Changes to a minibinder against Superkiller complex protein 8

The target was Superkiller complex protein 8, with the sequence: MSTQYSILFKQEHAHDDAIWTAAWGKSEADGSETIITGSLDDMVKVWKWSDEKLELQWTLEGHQLGVVSVDISQNGAIAASSSLDAHIRLWDLESGKQVKSMDAGPVDAWTVAFSPDSKHIATGSHHGKVNIFGSVKVWDASTRTCINTFFDHQDQVWSVKYNSNGSKVVSAGDDRAIHIYDCPL

The starting binder was: SLERKKERAKREAYKIADFYGVPVIIYSSGDTVTVKIGEKVYTFTKLDDDDDDDDNNFLLEDSNGKIYTFKQFLMYVIVLLEEYKESQ

This is the structural model for those sequences.
């Protein structure tokens, strides 16, 4: 019939401060839908969406200067979060426990994204000594170490995303440019 | 309000500077917020012209004309702190 949008649900007071980031994922194991939120209140929250209702599942603590970006792995099992505290944290969504913390550096993880196979994490950041430069970093999720850094943007990088099979990454930022990276699997 | 937005910006910028161990002086006057790091002074002017809007319309302009959301301002503060540390 028509494409008529409507409000299904409102969660008031989801966090104690501004929510800066959110991601929606689906578990491959049981099909359940998960929403992750990250906030200036330092918390990452994990919500389950079912029956047109939102239920808080986990409040994940550890970040200290707000949570600026979150993502969920394609299989729905792991979340990544980044913060102005220089850390990327990985969380097991079934247990609500932190799997790993990676020190990305103070300006190196302003946005995070999983590769489709969840073996890599791309970040967008600022990098430079005299001029402001953005960078894209690729992290190996299993070893949790940075394996590539690209310094091609002329200003801050605000968004990074993988294509559907993980063979390419797109980045974009304040320099009004789109960069495409080849990612040999 | 404008005053609450300025105090929020000061509070979070001080929190960041303290976390990274960099001494700063931050003050506000009128529609500006000023951050002093070492001998360098950075001034940001609030651009929000809506009297009734809340925190979601918080925009700042630096002396070069670049516009920042509140989140971007905090990220930029970290950039300035890193530049200061590298200059020491």
């Amino acid at each position: 019939m028509s494409t008529q949008y409507s409000i299904l649900f409102k969660q008031e007071h989801a966090h104690d401060d501004a929510i800066w980031t959110a991601a929606w994922g689906k578990s491959e194991a049981d099909g359940s839908e998960t929403i992750i939120t990250g906030s200036l209140d330092d918390m990452v929250k994990v919500w389950k969406w079912s029956d047109e209702k939102l239920e808080l599942q986990w409040t994940l603590e550890g970040h200290q200067l707000g949570v600026v970006s979150v993502d969920i792995s394609q299989n729905g099992a792991i979340a990544a979060s980044s913060s102005l505290d220089a850390h990327i944290r990985l969380w097991d969504l079934e247990s609500g426990k932190q799997v790993k913390s990676m020190d990305a550096g103070p300006v190196d993880a302003w946005t995070v994204a999983f590769s489709p196979d969840s073996k890599h994490i791309a970040t967008g950041s600022h990098h430079g000594k005299v001029n402001i430069f953005g960078s894209v970093k690729v992290w190996d999720a299993s070893t949790r170490t940075c394996i590539n850094t690209f310094f091609d943007h002329q200003d801050q990088v605000w968004s990074v995303k993988y294509n559907s099979n993980g063979s390419k990454v797109v980045s974009a930022g304040d320099d009004r440019a789109i960069h495409i990276y080849d990612c040999p699997l | 309000s404008l005053e609450r937005k300025k105090e929020r910006a000061k509070r979070e910028a001080y929190k960041i500077a303290d976390f990274y161990g960099v001494p700063v002086i931050i003050y506000s006057s009128g529609d500006t917020v000023t951050v002093k790091i070492g001998e360098k002074v950075y001034t940001f002017t609030k651009l929000d012209d809506d009297d009734d809007d809340d925190d979601n319309n918080f925009l700042l302009e630096d002396s070069n004309g670049k516009i920042y959301t509140f989140k971007q301002f905090l990220m930029y503060v970290i950039v300035l702190l890193e530049e200061y540390k590298e200059s020491q």

All structures and binding outcomes here came from prediction, and none was measured.

Upon changing the binder's Y to L at position 20 and E to R at position 82, the complex was predicted to form far less readily than with the parent, the best design up to that point. Y20, in helix 1, had hydrogen-bonded to the backbone of target L84 and rested on target P106, whereas leucine, with no hydroxyl, made no lasting contact. In helix 2, R82 traded P106 for a hydrogen bond to the L84 backbone and a salt bridge with target D108, and binder I78 also left P106. Uncovering that proline may have been costly.

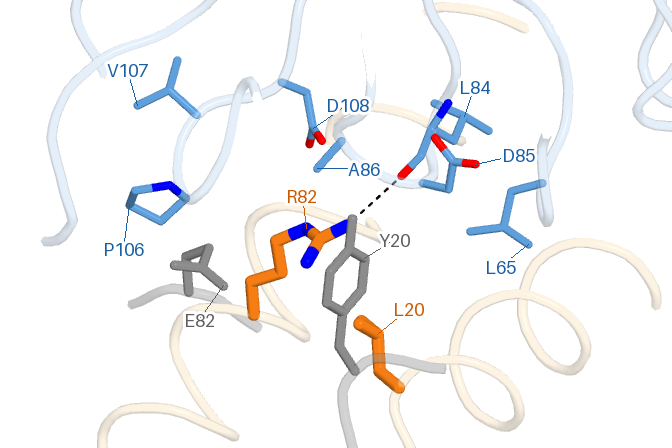
Y to L at position 20 and E to R at position 82 near target L84, P106 and D108, with old side chains gray, new ones orange and target residues blue. Only one of the repeated predictions is pictured each time, with dashes for its possible hydrogen bonds; only those that persist from model to model count as bonds in the text.

Given F to L at position 19, the variant was expected to fall far short of the parent in binding. Leucine touched the same target loop residues, Q64, L65 and D85, although binder K15 lost its salt bridge with target D42. A flat ring probably covered this patch better.

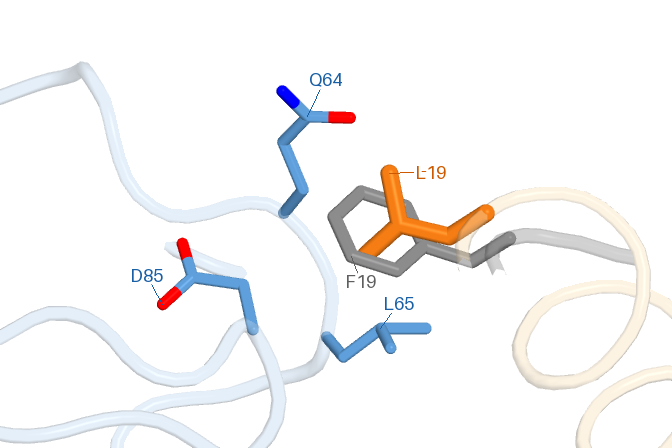
F to L at position 19, beside target Q64, L65 and D85.

Changing F to I at position 19 yielded a binder predicted to grip much less firmly than the parent. Isoleucine kept only target L65, again suggesting that hydrophobicity could not replace the ring's size and shape.

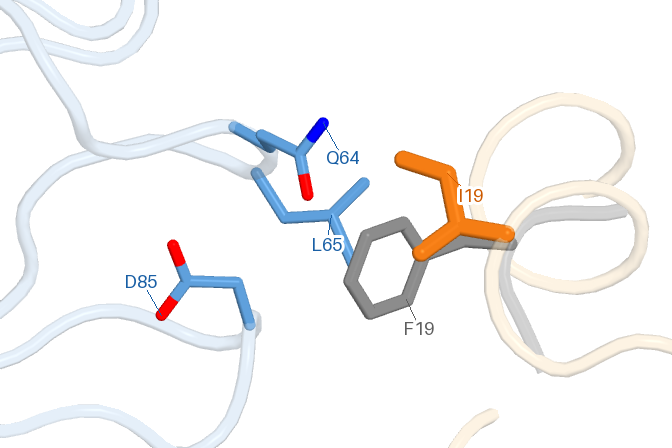
F to I at position 19, beside target Q64, L65 and D85.

With K to L at position 71 and Y to R at position 76, both in helix 2, predicted affinity was neither raised nor lowered appreciably. Leucine lay against target W20 and V68 as lysine had, but lost the hydrogen bond to the V68 backbone. R76 gave up tyrosine's contact with target I132, while binder L74 gained target L84. The lost contacts were either dispensable or offset, and the parent stayed.

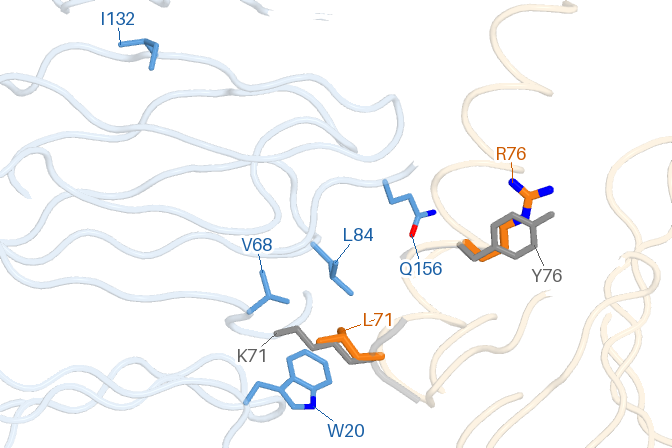
K to L at position 71 and Y to R at position 76, with target W20, V68 and I132.

Upon changing K to L at position 6 and I to E at position 25, the modelled complex formed more readily. Neither position, in helix 1 and strand 1 respectively, had a stable target contact before or after. Binder N56 gained target A18 and binder M75 lost target L84, which did not clearly explain the gain. Both changes were carried forward in the new parent.

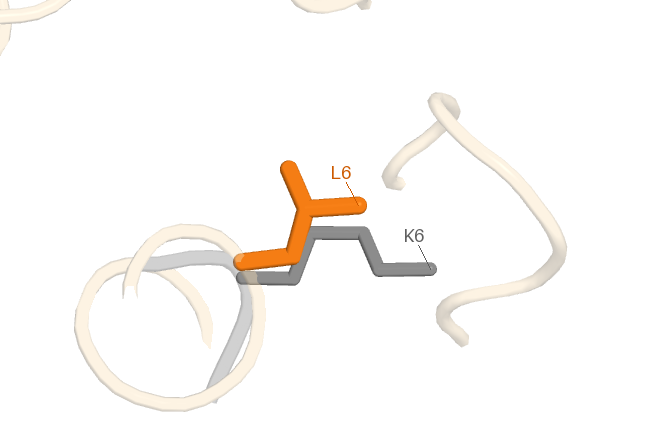
K to L at position 6, with no target residue near enough to draw.

Given K to V at position 15 and Y to I at position 20, predicted binding fell far below the parent's. K15 had paired with target D42 and lain against L65, while Y20 had engaged target L84 and P106. The variant could not be placed reliably on the target, so its contacts were unknown. Neither replacement could supply the original polar interaction.

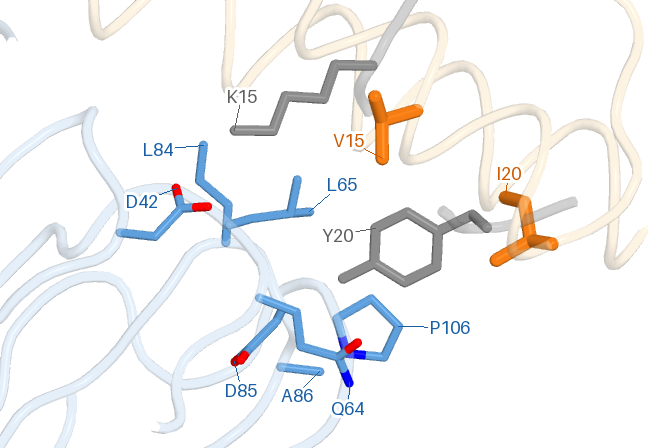
K to V at position 15 and Y to I at position 20, overlaid on the parent's pose near target D42, L65, L84 and P106.

Changing Y to Q at position 76 and E to N at position 82 yielded a binder expected to grip about as firmly as the parent. Q76 exchanged contact with target I132 for a hydrogen bond to target Q156, and N82 stayed on target P106. Neither the ring nor the charge seemed essential, but the changes were not kept.

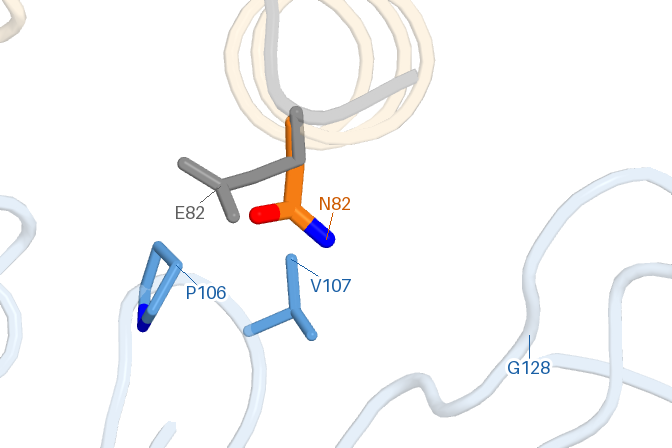
E to N at position 82, near target P106, V107 and G128.

With Y to A at position 20 and Q to F at position 72, computed affinity was sharply lowered. Alanine reached neither target L84 nor P106, while F72, in helix 2, met target W158 as glutamine had. Binder K66, in strand 5, also lost its salt bridges with target D155 and D174. The missing tyrosine was a plausible cause, though it was not isolated.

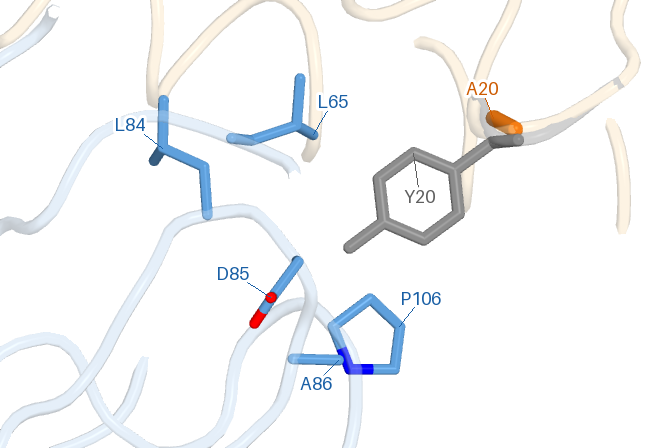
Y to A at position 20, near target L65, L84 and P106.

Upon changing F to I at position 19 and Q to E at position 72, the complex was predicted to form less readily. I19 touched target Q64 and L65 but not D85, and E72 remained on target W158. Binder Y20 gained L65, while binder K66 lost target D155. The decline fitted the earlier replacements of F19, but with a different parent, its milder size could not be credited to E72.

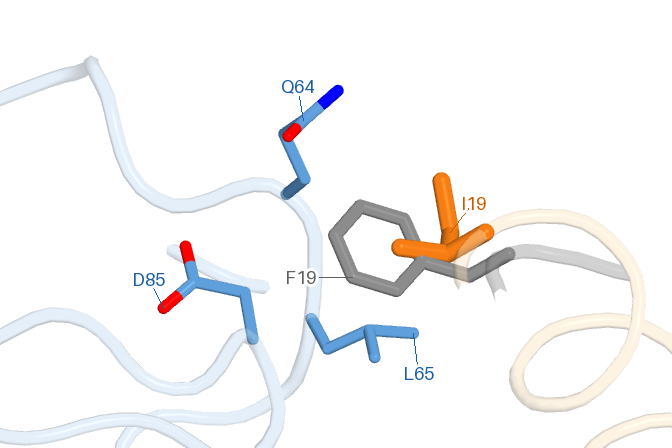
F to I at position 19, with target Q64, L65 and D85.

Given E to N at position 82 alone, the variant was expected to roughly equal the parent in binding, and it was not adopted. Asparagine rested on target P106 as glutamate had, suggesting that this contact needed no negative charge.

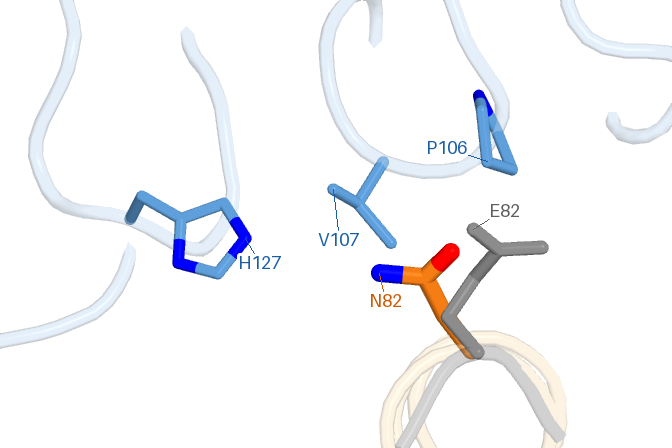
E to N at position 82, near target P106, V107 and H127.

Changing E to I at position 83 yielded a binder with a weaker predicted grip. This helix 2 position had only grazed target K129 and I132, and isoleucine merely brushed I132. Binder M75 and E86 gained target L84 and K129 respectively, but in helix 1, K15 lost its salt bridge with target D42 and E12 moved off target L40 and D17. The cost may have come from this distant shift.

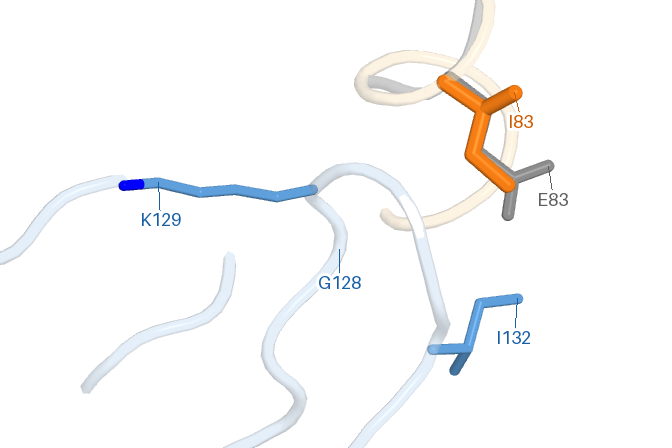
E to I at position 83, near target G128, K129 and I132.

With L to F at position 74, in helix 2, predicted affinity was greatly lowered. The ring kept target W20 and added L84, and binder R11 gained a salt bridge with target D17. However, binder K71 lost both its packing and its hydrogen bond with target V68, and binder N56 left target A18. The extra bulk probably disturbed how the helix sat.

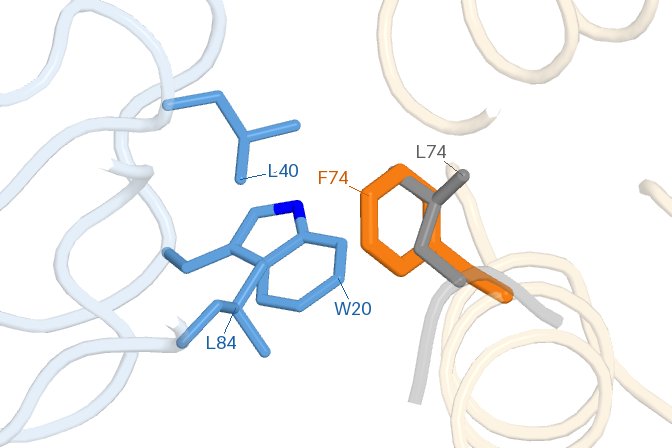
L to F at position 74, among target W20, L40 and L84.

Upon changing E to D at position 86, the modelled complex formed about as readily, and the parent was retained. Glutamate, late in helix 2, had scarcely reached target G128, and the shorter aspartate made no persistent contact, so there was apparently little to lose.

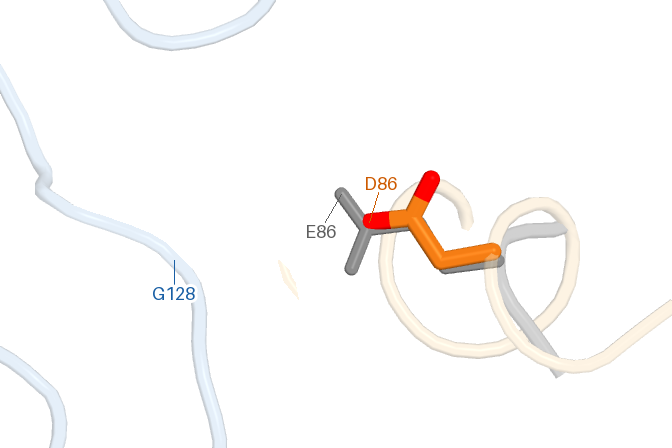
E to D at position 86, near target G128.

Given K to E at position 15, the variant was expected to fall short of the parent in binding. The salt bridge with target D42 disappeared and contact with target L65 became marginal. Binder E12 also lost target L40, while binder M75 regained target L84. Glutamate was probably unsuited to facing an aspartate.

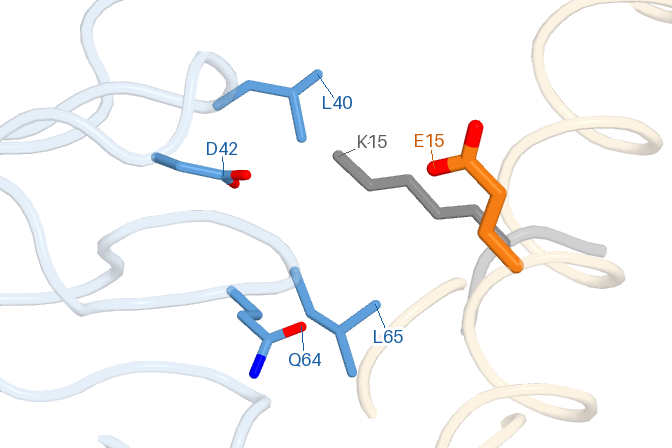
K to E at position 15, near target L40, D42 and L65.

Changing V to W at position 79, in helix 2, yielded a binder predicted to grip less firmly. Valine had sat against target H126. Tryptophan touched target V107, H126 and I132, and hydrogen-bonded to H126 and the G128 backbone. Binder L74 also gained target L84, and binder E86 formed a salt bridge with target K129. These added contacts did not explain the decline, though the large ring may have fitted awkwardly.

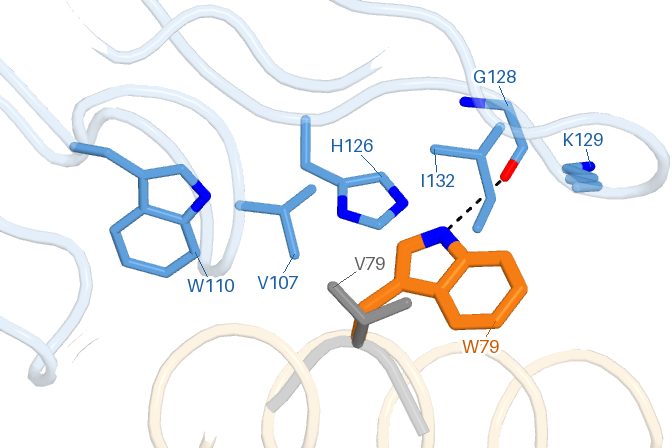
V to W at position 79, among target V107, H126, G128 and I132.

With R to N at position 8 and E to R at position 82, computed affinity dropped steeply. In helix 1, neutral N8 lost arginine's salt bridge with target D17. R82 again left target P106 for D108 and the L84 backbone. Binder M75 gained target W20 and L84, but binder Y20, N56 and K71 lost P106, A18 and the V68 hydrogen bond respectively. Either change could have been responsible.

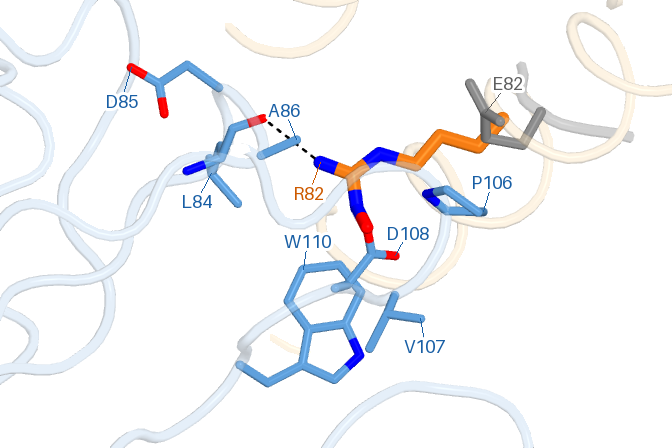
E to R at position 82, near target L84, P106 and D108.

Upon changing R to K at position 8, the complex was predicted to form more readily, and the change was kept. Lysine preserved the salt bridge with target D17. It may have suited the geometry better, but the contacts alone did not account for the gain.

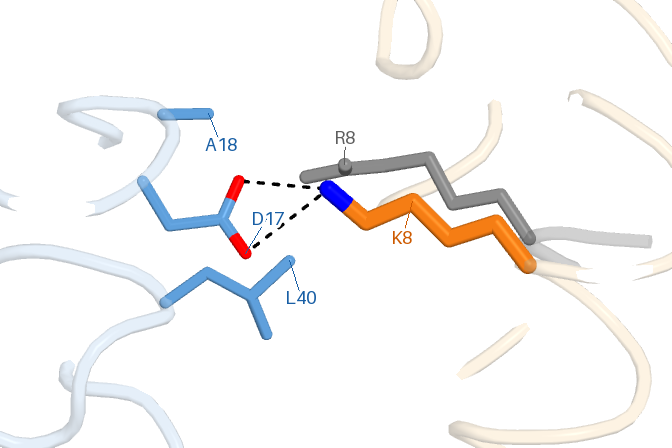
R to K at position 8, near target D17, A18 and L40.

That variant was the best overall, combining K to L at position 6, R to K at position 8 and I to E at position 25. It had a confidently modelled interface and was predicted to bind far better than the start. Its sequence was: SLERKLEKAKREAYKIADFYGVPVEIYSSGDTVTVKIGEKVYTFTKLDDDDDDDDNNFLLEDSNGKIYTFKQFLMYVIVLLEEYKESQ

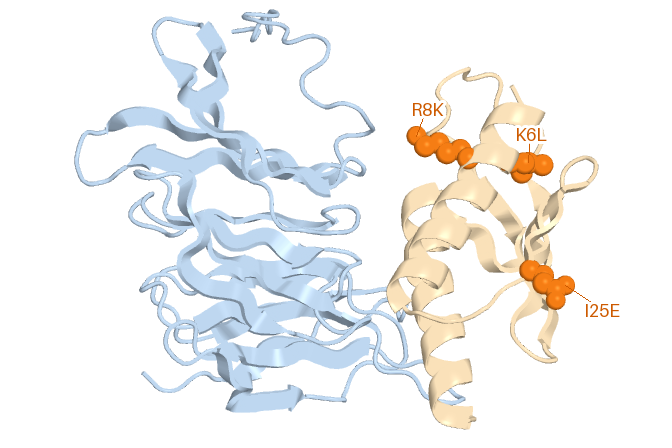
The final complex, with the target pale blue, the binder pale orange and side chains that differ from the start as orange spheres.

In helix 1, the predictions favored positive side chains facing the target's aspartates: lysine at position 8 for D17, and at position 15 for D42. They favored phenylalanine at position 19 over target Q64, L65 and D85, and tyrosine at position 20 against L84 and P106, although Y20 was never replaced alone.

In helix 2, they favored moderately sized hydrophobic residues, with L74 on target W20 and V79 on W110 and H126. Binder M75 on target V68, W110 and W158, I78 on L84 and P106, I16 on L65, and K66 paired with D155 and D174 also carried the interface but were never varied. Positions 71, 76 and 86 tolerated the replacements tried, the first two only in paired changes, and position 82 accepted asparagine.

The predictions argued against aliphatic replacements at positions 19 and 20, an acid at 15, larger rings at 74 and 79, and isoleucine at 83. Arginine at 82 was also suspect, though it was only tried alongside other changes. They generally favored preserving the fit of both helices over adding contacts.